Side-chain edits in a minibinder against LmbU

A cysteine, the only one in the site, sits on a helix of LmbU from Actinomycetes, the target of this work. The site also takes in a helical stretch of hydrophobic and basic residues and a highly charged loop rich in arginine.

The target sequence, which may be one domain of the protein, was: MAYAQWERAGRKLAHISSSSTWCLGDWLVYGEKSYADRYRVAVEAVGLDYQTLRNYAWVCRRFVPERRRRELSFQHHAEVASLGDAEQDRWLDLATEHQWSRNKLRERVRGHRARPVTRGSDRELVPGVRARAEQMQRWALAAARSEASLVEWASRTLDQAAEMALAQPNRLAEEPEAQPAAE

The starting design, a minibinder of 72 residues, was: SDDEEFARMTLEQLQEKLKSLEKKLIKMQANLIEMAGNPDVSDEKFLRYAKAFAKAEKRAKKVMKEIVRRLQ

A model of the two together, with the target as the first chain:
Amino acid sequence: MAYAQWERAGRKLAHISSSSTWCLGDWLVYGEKSYADRYRVAVEAVGLDYQTLRNYAWVCRRFVPERRRRELSFQHHAEVASLGDAEQDRWLDLATEHQWSRNKLRERVRGHRARPVTRGSDRELVPGVRARAEQMQRWALAAARSEASLVEWASRTLDQAAEMALAQPNRLAEEPEAQPAAE
Amino acid sequence: SDDEEFARMTLEQLQEKLKSLEKKLIKMQANLIEMAGNPDVSDEKFLRYAKAFAKAEKRAKKVMKEIVRRLQ
């Protein structure tokens, strides 16, 4: 597309109320690739807010049209745009499945990055316990599936595991069977 | 209405409808940007196409909403 055509397109897209945020973002991505520094002059000359458009372009670069979820807003995509493609898809699938608002998705995504938090007079749950980045991601996704924060999910999961362990017969006190069948 | 139309469709028909609408929307967005830059396209023709694109987006959202409702 010639520069004059691209500049004309921006003016028309900016003035229609039905223009999607995706359209304006894709328009700017094309201009940034095609026209070096000239696109900045054109954006300023047509009266478009460059900082807002830069954010749109950044999200558009992260989501080719085929990966965009029509059932979710642009802002849903923006919340996960910094993540790898697989993580983006997993979070967007969860948001679709649970019909999360953009704010709920934000809460869940940011919660998986939060360090464990001591509540009131609570102490650290297990001294020296550390998790790799991929473990933390997996735990955050599991917590989100259960509609819980990472801290809530971890506390419940450990409590459930303790309940199961205490319900089992004491293996240390059990004697081995004297004669297992012909092994 | 759109709601009545989609309520009569099977889940498989809705899923195929959504796939068709998504392909159409990708093409329509590319066409909209091209038309906006084309001096031979009147403002009236451009506005009509922009309205058609917005209508198709609304239809796709309704189809997906019905799919999600049935899967709950």

All structures and binding effects here were computed, so experiments might show something different.

Trial 1 evaluated P39Q/A50L/K61Q, which was predicted to hurt binding relative to the starting design. The edits replaced a proline in a binder loop and, on helix 3, enlarged an alanine and removed a positive charge. Neither design could be placed reliably on the target, so no contacts explained the result. The starting design remained the current lead.

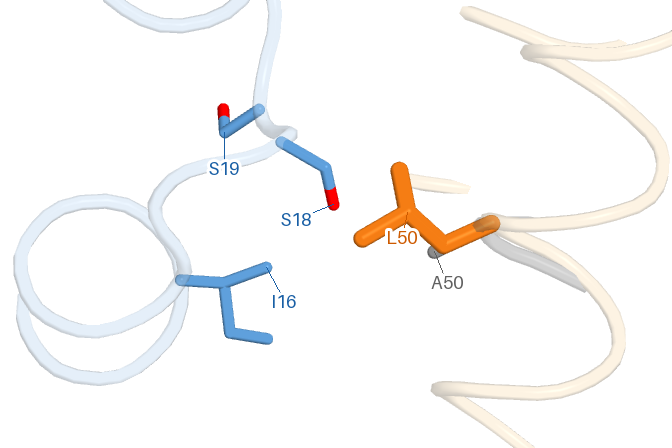
The binder's A50L edit, with the old side chain in gray, the new one in orange, and target residues Ile16, Ser18 and Ser19 in blue. In every panel, a dashed line is a polar contact in that particular model; the text counts only contacts that most of the models share.

In trial 2, D2E/E22Q/E34K was a predicted gain for binding, and all three edits were carried forward. The binder now took a well-defined position, in which its Gln22 on helix 2 brushed target Arg70 and Glu71. Its Glu2 on helix 1 and Lys34 on helix 2 made no lasting contact with the target. Removing a negative charge near target Glu71 may have eased a repulsion, but the three edits were not tested separately.

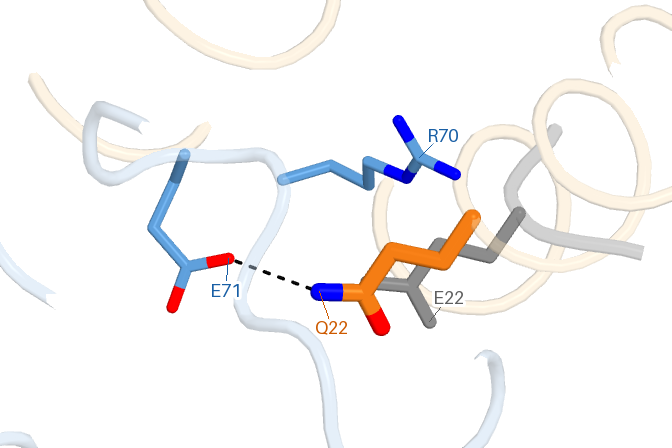
The binder's E22Q edit, with target Arg70 and Glu71.

After A36V/F46L/L47V in trial 3, modelled binding deteriorated sharply, and the edits were dropped. In the current lead, binder Ala36 on helix 2 nestled against target Ala9, Lys12 and Leu13. On binder helix 3, Phe46 lay against target Lys12 and Ile16, and Leu47 grazed that same isoleucine. The variant had no reliable placement. A branched valine may have crowded the alanine's space, or leucine may have covered less surface than the aromatic ring, though no single edit could be blamed.

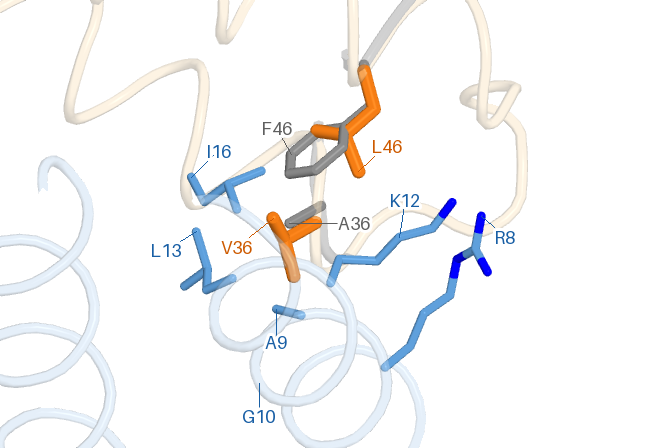
The binder's A36V and F46L edits, overlaid on the earlier design's pose, with target Ala9, Lys12, Leu13 and Ile16.

Trial 4, Q29N, was predicted to enhance affinity and gave the new current lead. Binder Gln29 on helix 2 had rested against target Trp22 and Cys23 and formed hydrogen bonds with Asp26 and Arg70. Asparagine, one methylene shorter, kept the Cys23 packing and the Asp26 bond. Elsewhere, binder Leu32 came into contact with target Cys23, and binder Glu57 formed a salt bridge with target Arg70. The shorter amide may have let its neighbours settle closer while still offering the aspartate a hydrogen-bond donor.

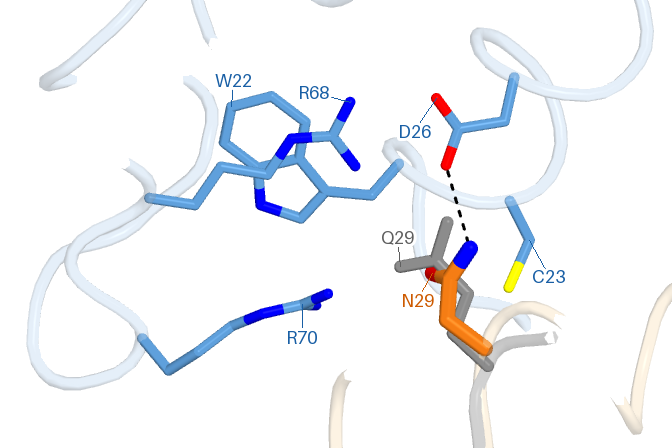
The binder's Q29N edit, with target Trp22, Cys23, Asp26 and Arg70.

In trial 5, A60K was strongly unfavorable for predicted binding and was not kept. Binder Ala60 on helix 3 had only just reached target Glu71, and with lysine there the complex lost its defined arrangement. A lysine can pair with a glutamate, but it needs room to do so, and this position probably offered too little beside the target loop.

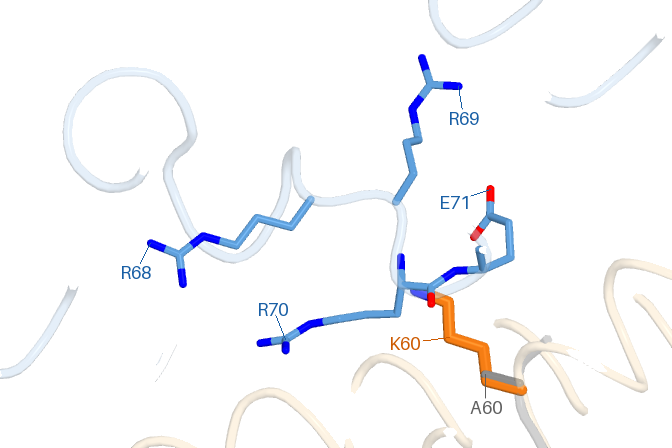
The binder's A60K edit, overlaid on the earlier design's pose, with target Arg68, Arg69, Arg70 and Glu71.

The computed effect of P39D in trial 6 was to reduce target engagement, so the current lead stood. Pro39, in the binder loop, had lightly touched target Arg8. Aspartate made a salt bridge with that arginine, and binder Phe46 gained packing against target Leu13. These apparently helpful contacts did not explain the loss. One possibility is that the ion pair failed to repay the cost of stripping water from the carboxylate.

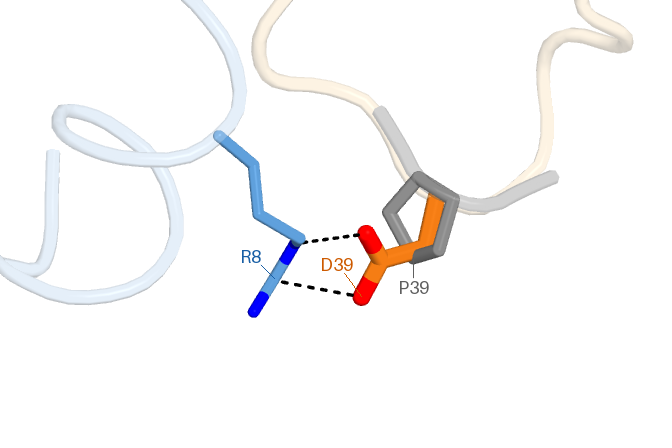
The binder's P39D edit, with target Arg8.

Trial 7 evaluated Q22R, which was predicted to help binding greatly and was carried forward. In the current lead, binder Gln22 had formed a hydrogen bond with target Glu71, and arginine turned this into a salt bridge. Target Arg70 also gained a hydrogen bond with binder Asn29 and packing from binder Phe53. A long, positive side chain seemed to suit the glutamate, and their pairing may have drawn the rest of the target loop against the binder.

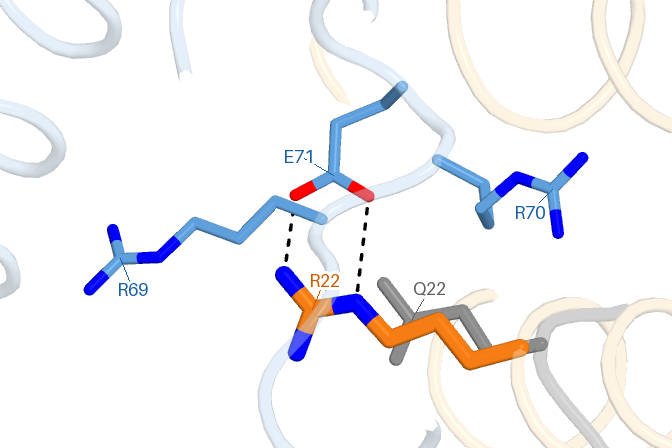
The binder's Q22R edit, with target Arg69, Arg70 and Glu71.

In trial 8, P39Q on its own was binding-neutral in the prediction, and proline was retained. Both side chains lay against target Arg8. The binder loop therefore did not appear to need proline's rigidity, which suggested that the earlier loss with aspartate came from that residue's own charge or shape.

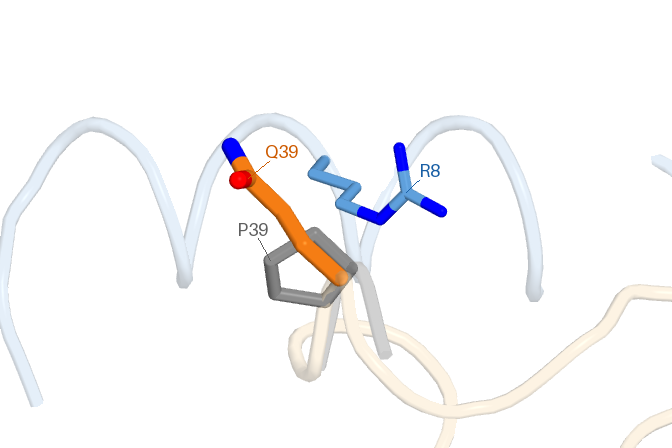
The binder's P39Q edit, with target Arg8.

After V68A in trial 9, predicted binding remained comparable, and the current lead was unchanged. Binder Val68, near the end of helix 3, had leaned on target Thr96 and Glu97. Alanine met target Gln99 instead, while binder Met64 picked up target Leu72. This end of the interface seemed able to trade one set of contacts for another at little cost.

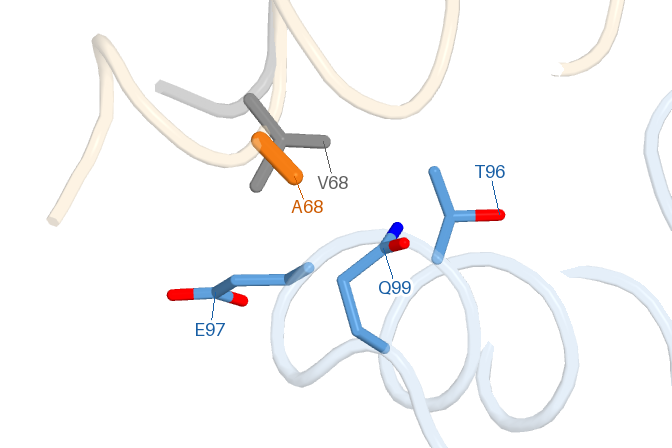
The binder's V68A edit, with target Thr96, Glu97 and Gln99.

Trial 10, A30E/I33A/G37A, was predicted to reduce affinity severely and was set aside. All three edits lay on binder helix 2, where position 30 had no persistent target contact before or after. Binder Ile33 had covered target Cys23, whereas alanine only skimmed target Ala9. Binder Gly37 had sat lightly by target Gln5, Arg8 and Ala9, whereas its replacement lay against target Met1. Binder Asn29, Leu32 and Phe53 all lost their packing on the cysteine too. Removing the isoleucine plausibly undid this cluster, although the added methyl at position 37 or the new charge at position 30 could also have shifted the helix.

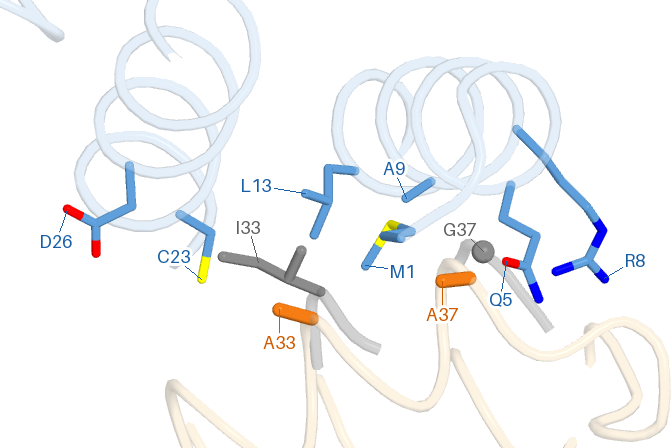
The binder's G37A and I33A edits, with target Met1, Gln5, Arg8, Ala9 and Cys23.

In trial 11, R22I was highly unfavorable for modelled binding, so arginine stayed. The edit removed the salt bridge between binder Arg22 and target Glu71, and the variant could not be positioned with confidence. Isoleucine offers a carboxylate neither charge nor a hydrogen bond, which supported the inference that this position needed a polar partner for the glutamate.

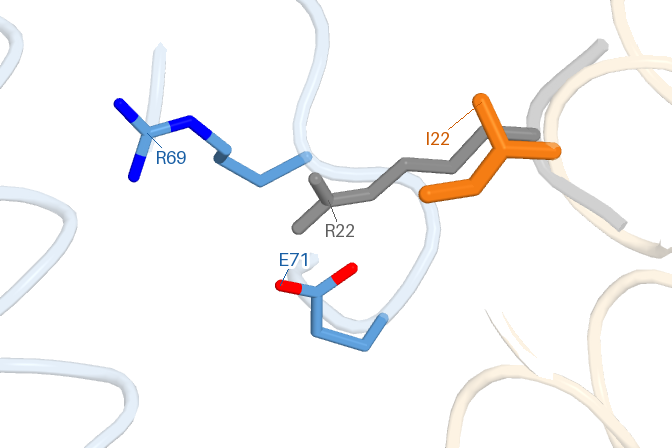
The binder's R22I edit, with target Arg69 and Glu71.

With N29I in trial 12, predicted target engagement fell far below that of the current lead, and the edit was dropped. Binder Asn29 had combined packing against target Cys23 with hydrogen bonds to Asp26 and Arg70. No dependable complex emerged with isoleucine. Although similar in size, it cannot form those bonds, and it would probably have covered charged target groups without satisfying them.

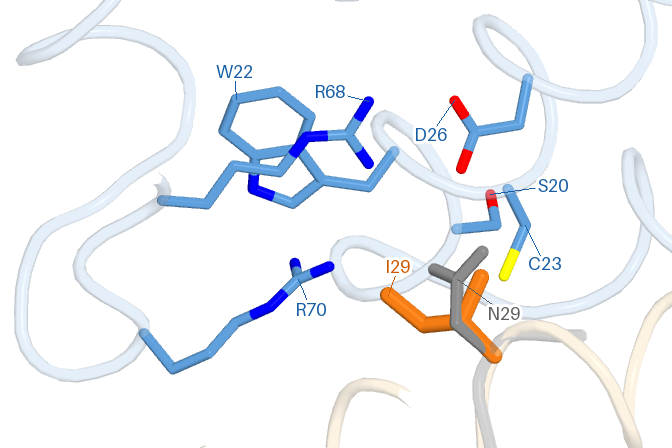
The binder's N29I edit, with target Trp22, Cys23, Asp26 and Arg70.

Trial 13 evaluated K24S/I33A/V41M, which was predicted to hurt binding badly and was not kept. In the current lead, binder Lys24 on helix 2 and Val41 in the loop had no regular target partners, while Ile33 rested on target Cys23. The variant's placement was uncertain. I33A had now appeared in two large losses with different companions, making it the likeliest cause, though it was not tested alone.

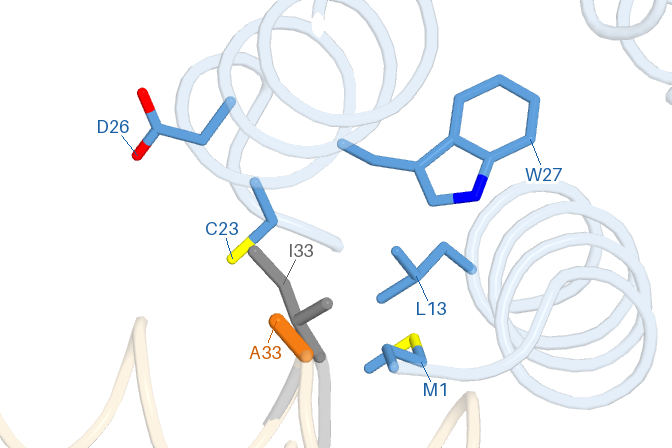
The binder's I33A edit, overlaid on the earlier design's pose, with target Leu13, Cys23, Asp26 and Trp27.

In trial 14, F53M was a gain for computed binding and was taken into the current lead. Binder Phe53 on helix 3 had pressed against target Cys23 and Arg70. Methionine touched these and target Ser19 only lightly, while binder Glu57 gained packing against target Arg70. The lighter contacts did not themselves explain the gain, but a flexible chain in place of a rigid ring may have let the arginine settle against the glutamate.

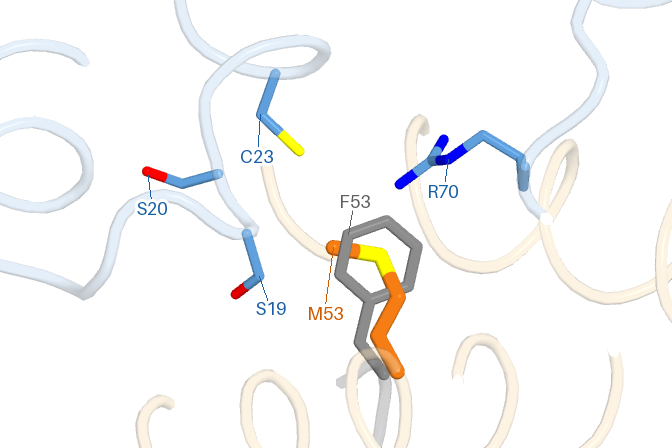
The binder's F53M edit, with target Ser19, Cys23 and Arg70.

After A50V in trial 15, modelled binding remained comparable to that of the current lead, and alanine was retained. Binder Ala50 on helix 3 had grazed target Ile16, and valine made fuller contact with it. There appeared to be room for a slightly larger side chain, but filling it brought no clear benefit.

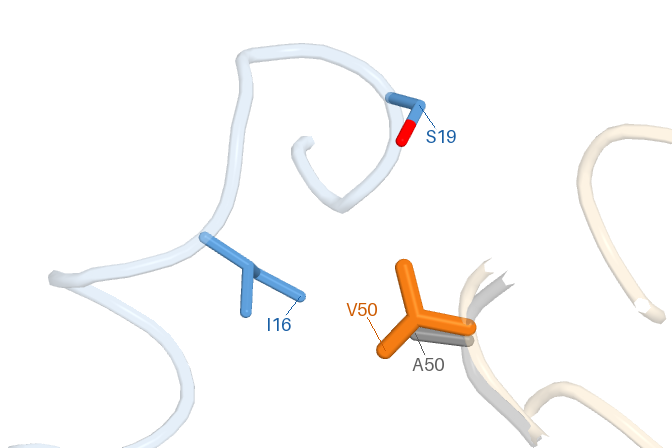
The binder's A50V edit, with target Ile16 and Ser19.

The best design overall came from trial 14 and differed from the start by D2E/E22R/Q29N/E34K/F53M. It was predicted to bind far better than the starting design, and its interface was modelled with confidence.

Its sequence was: SEDEEFARMTLEQLQEKLKSLRKKLIKMNANLIKMAGNPDVSDEKFLRYAKAMAKAEKRAKKVMKEIVRRLQ

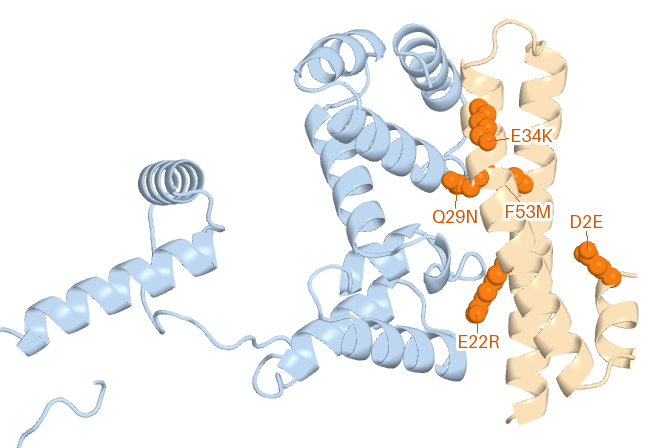
The whole final complex, with the target in pale blue, the binder in pale orange, and the side chains that differ from the start as orange spheres.

Taken together, the predictions favored a binder that met the target's charged loop with matched polar groups. The clearest preferences were on binder helix 2: arginine at position 22, paired with target Glu71 despite the like charge of target Arg69 nearby, and a short amide at position 29, bonded to target Asp26 and Arg70. On binder helix 3, Glu57 supplied a salt bridge to target Arg70, though it was never edited, and methionine was preferred to phenylalanine at position 53.

The predictions also favored close hydrophobic packing along the target's helical surface. Binder Leu32 and Ile33 covered target Cys23, the binder's small Ala36 fitted against target Ala9 and Leu13, and its Phe46 lay across target Lys12, Leu13 and Ile16. Binder Gly37 added a backbone hydrogen bond to target Arg8. Support for these positions came only from contacts and combined edits, so it was less firm.

The single edits that the predictions argued against were isoleucine at binder position 22 or 29, lysine in place of the small Ala60, and aspartate at position 39. Glutamine at 39, valine at 50 and alanine at 68 were tolerated without clear gain. An extra salt bridge or fuller packing did not always improve predicted binding, and the single edits that helped were those that also brought other binder residues into closer contact with target Arg70.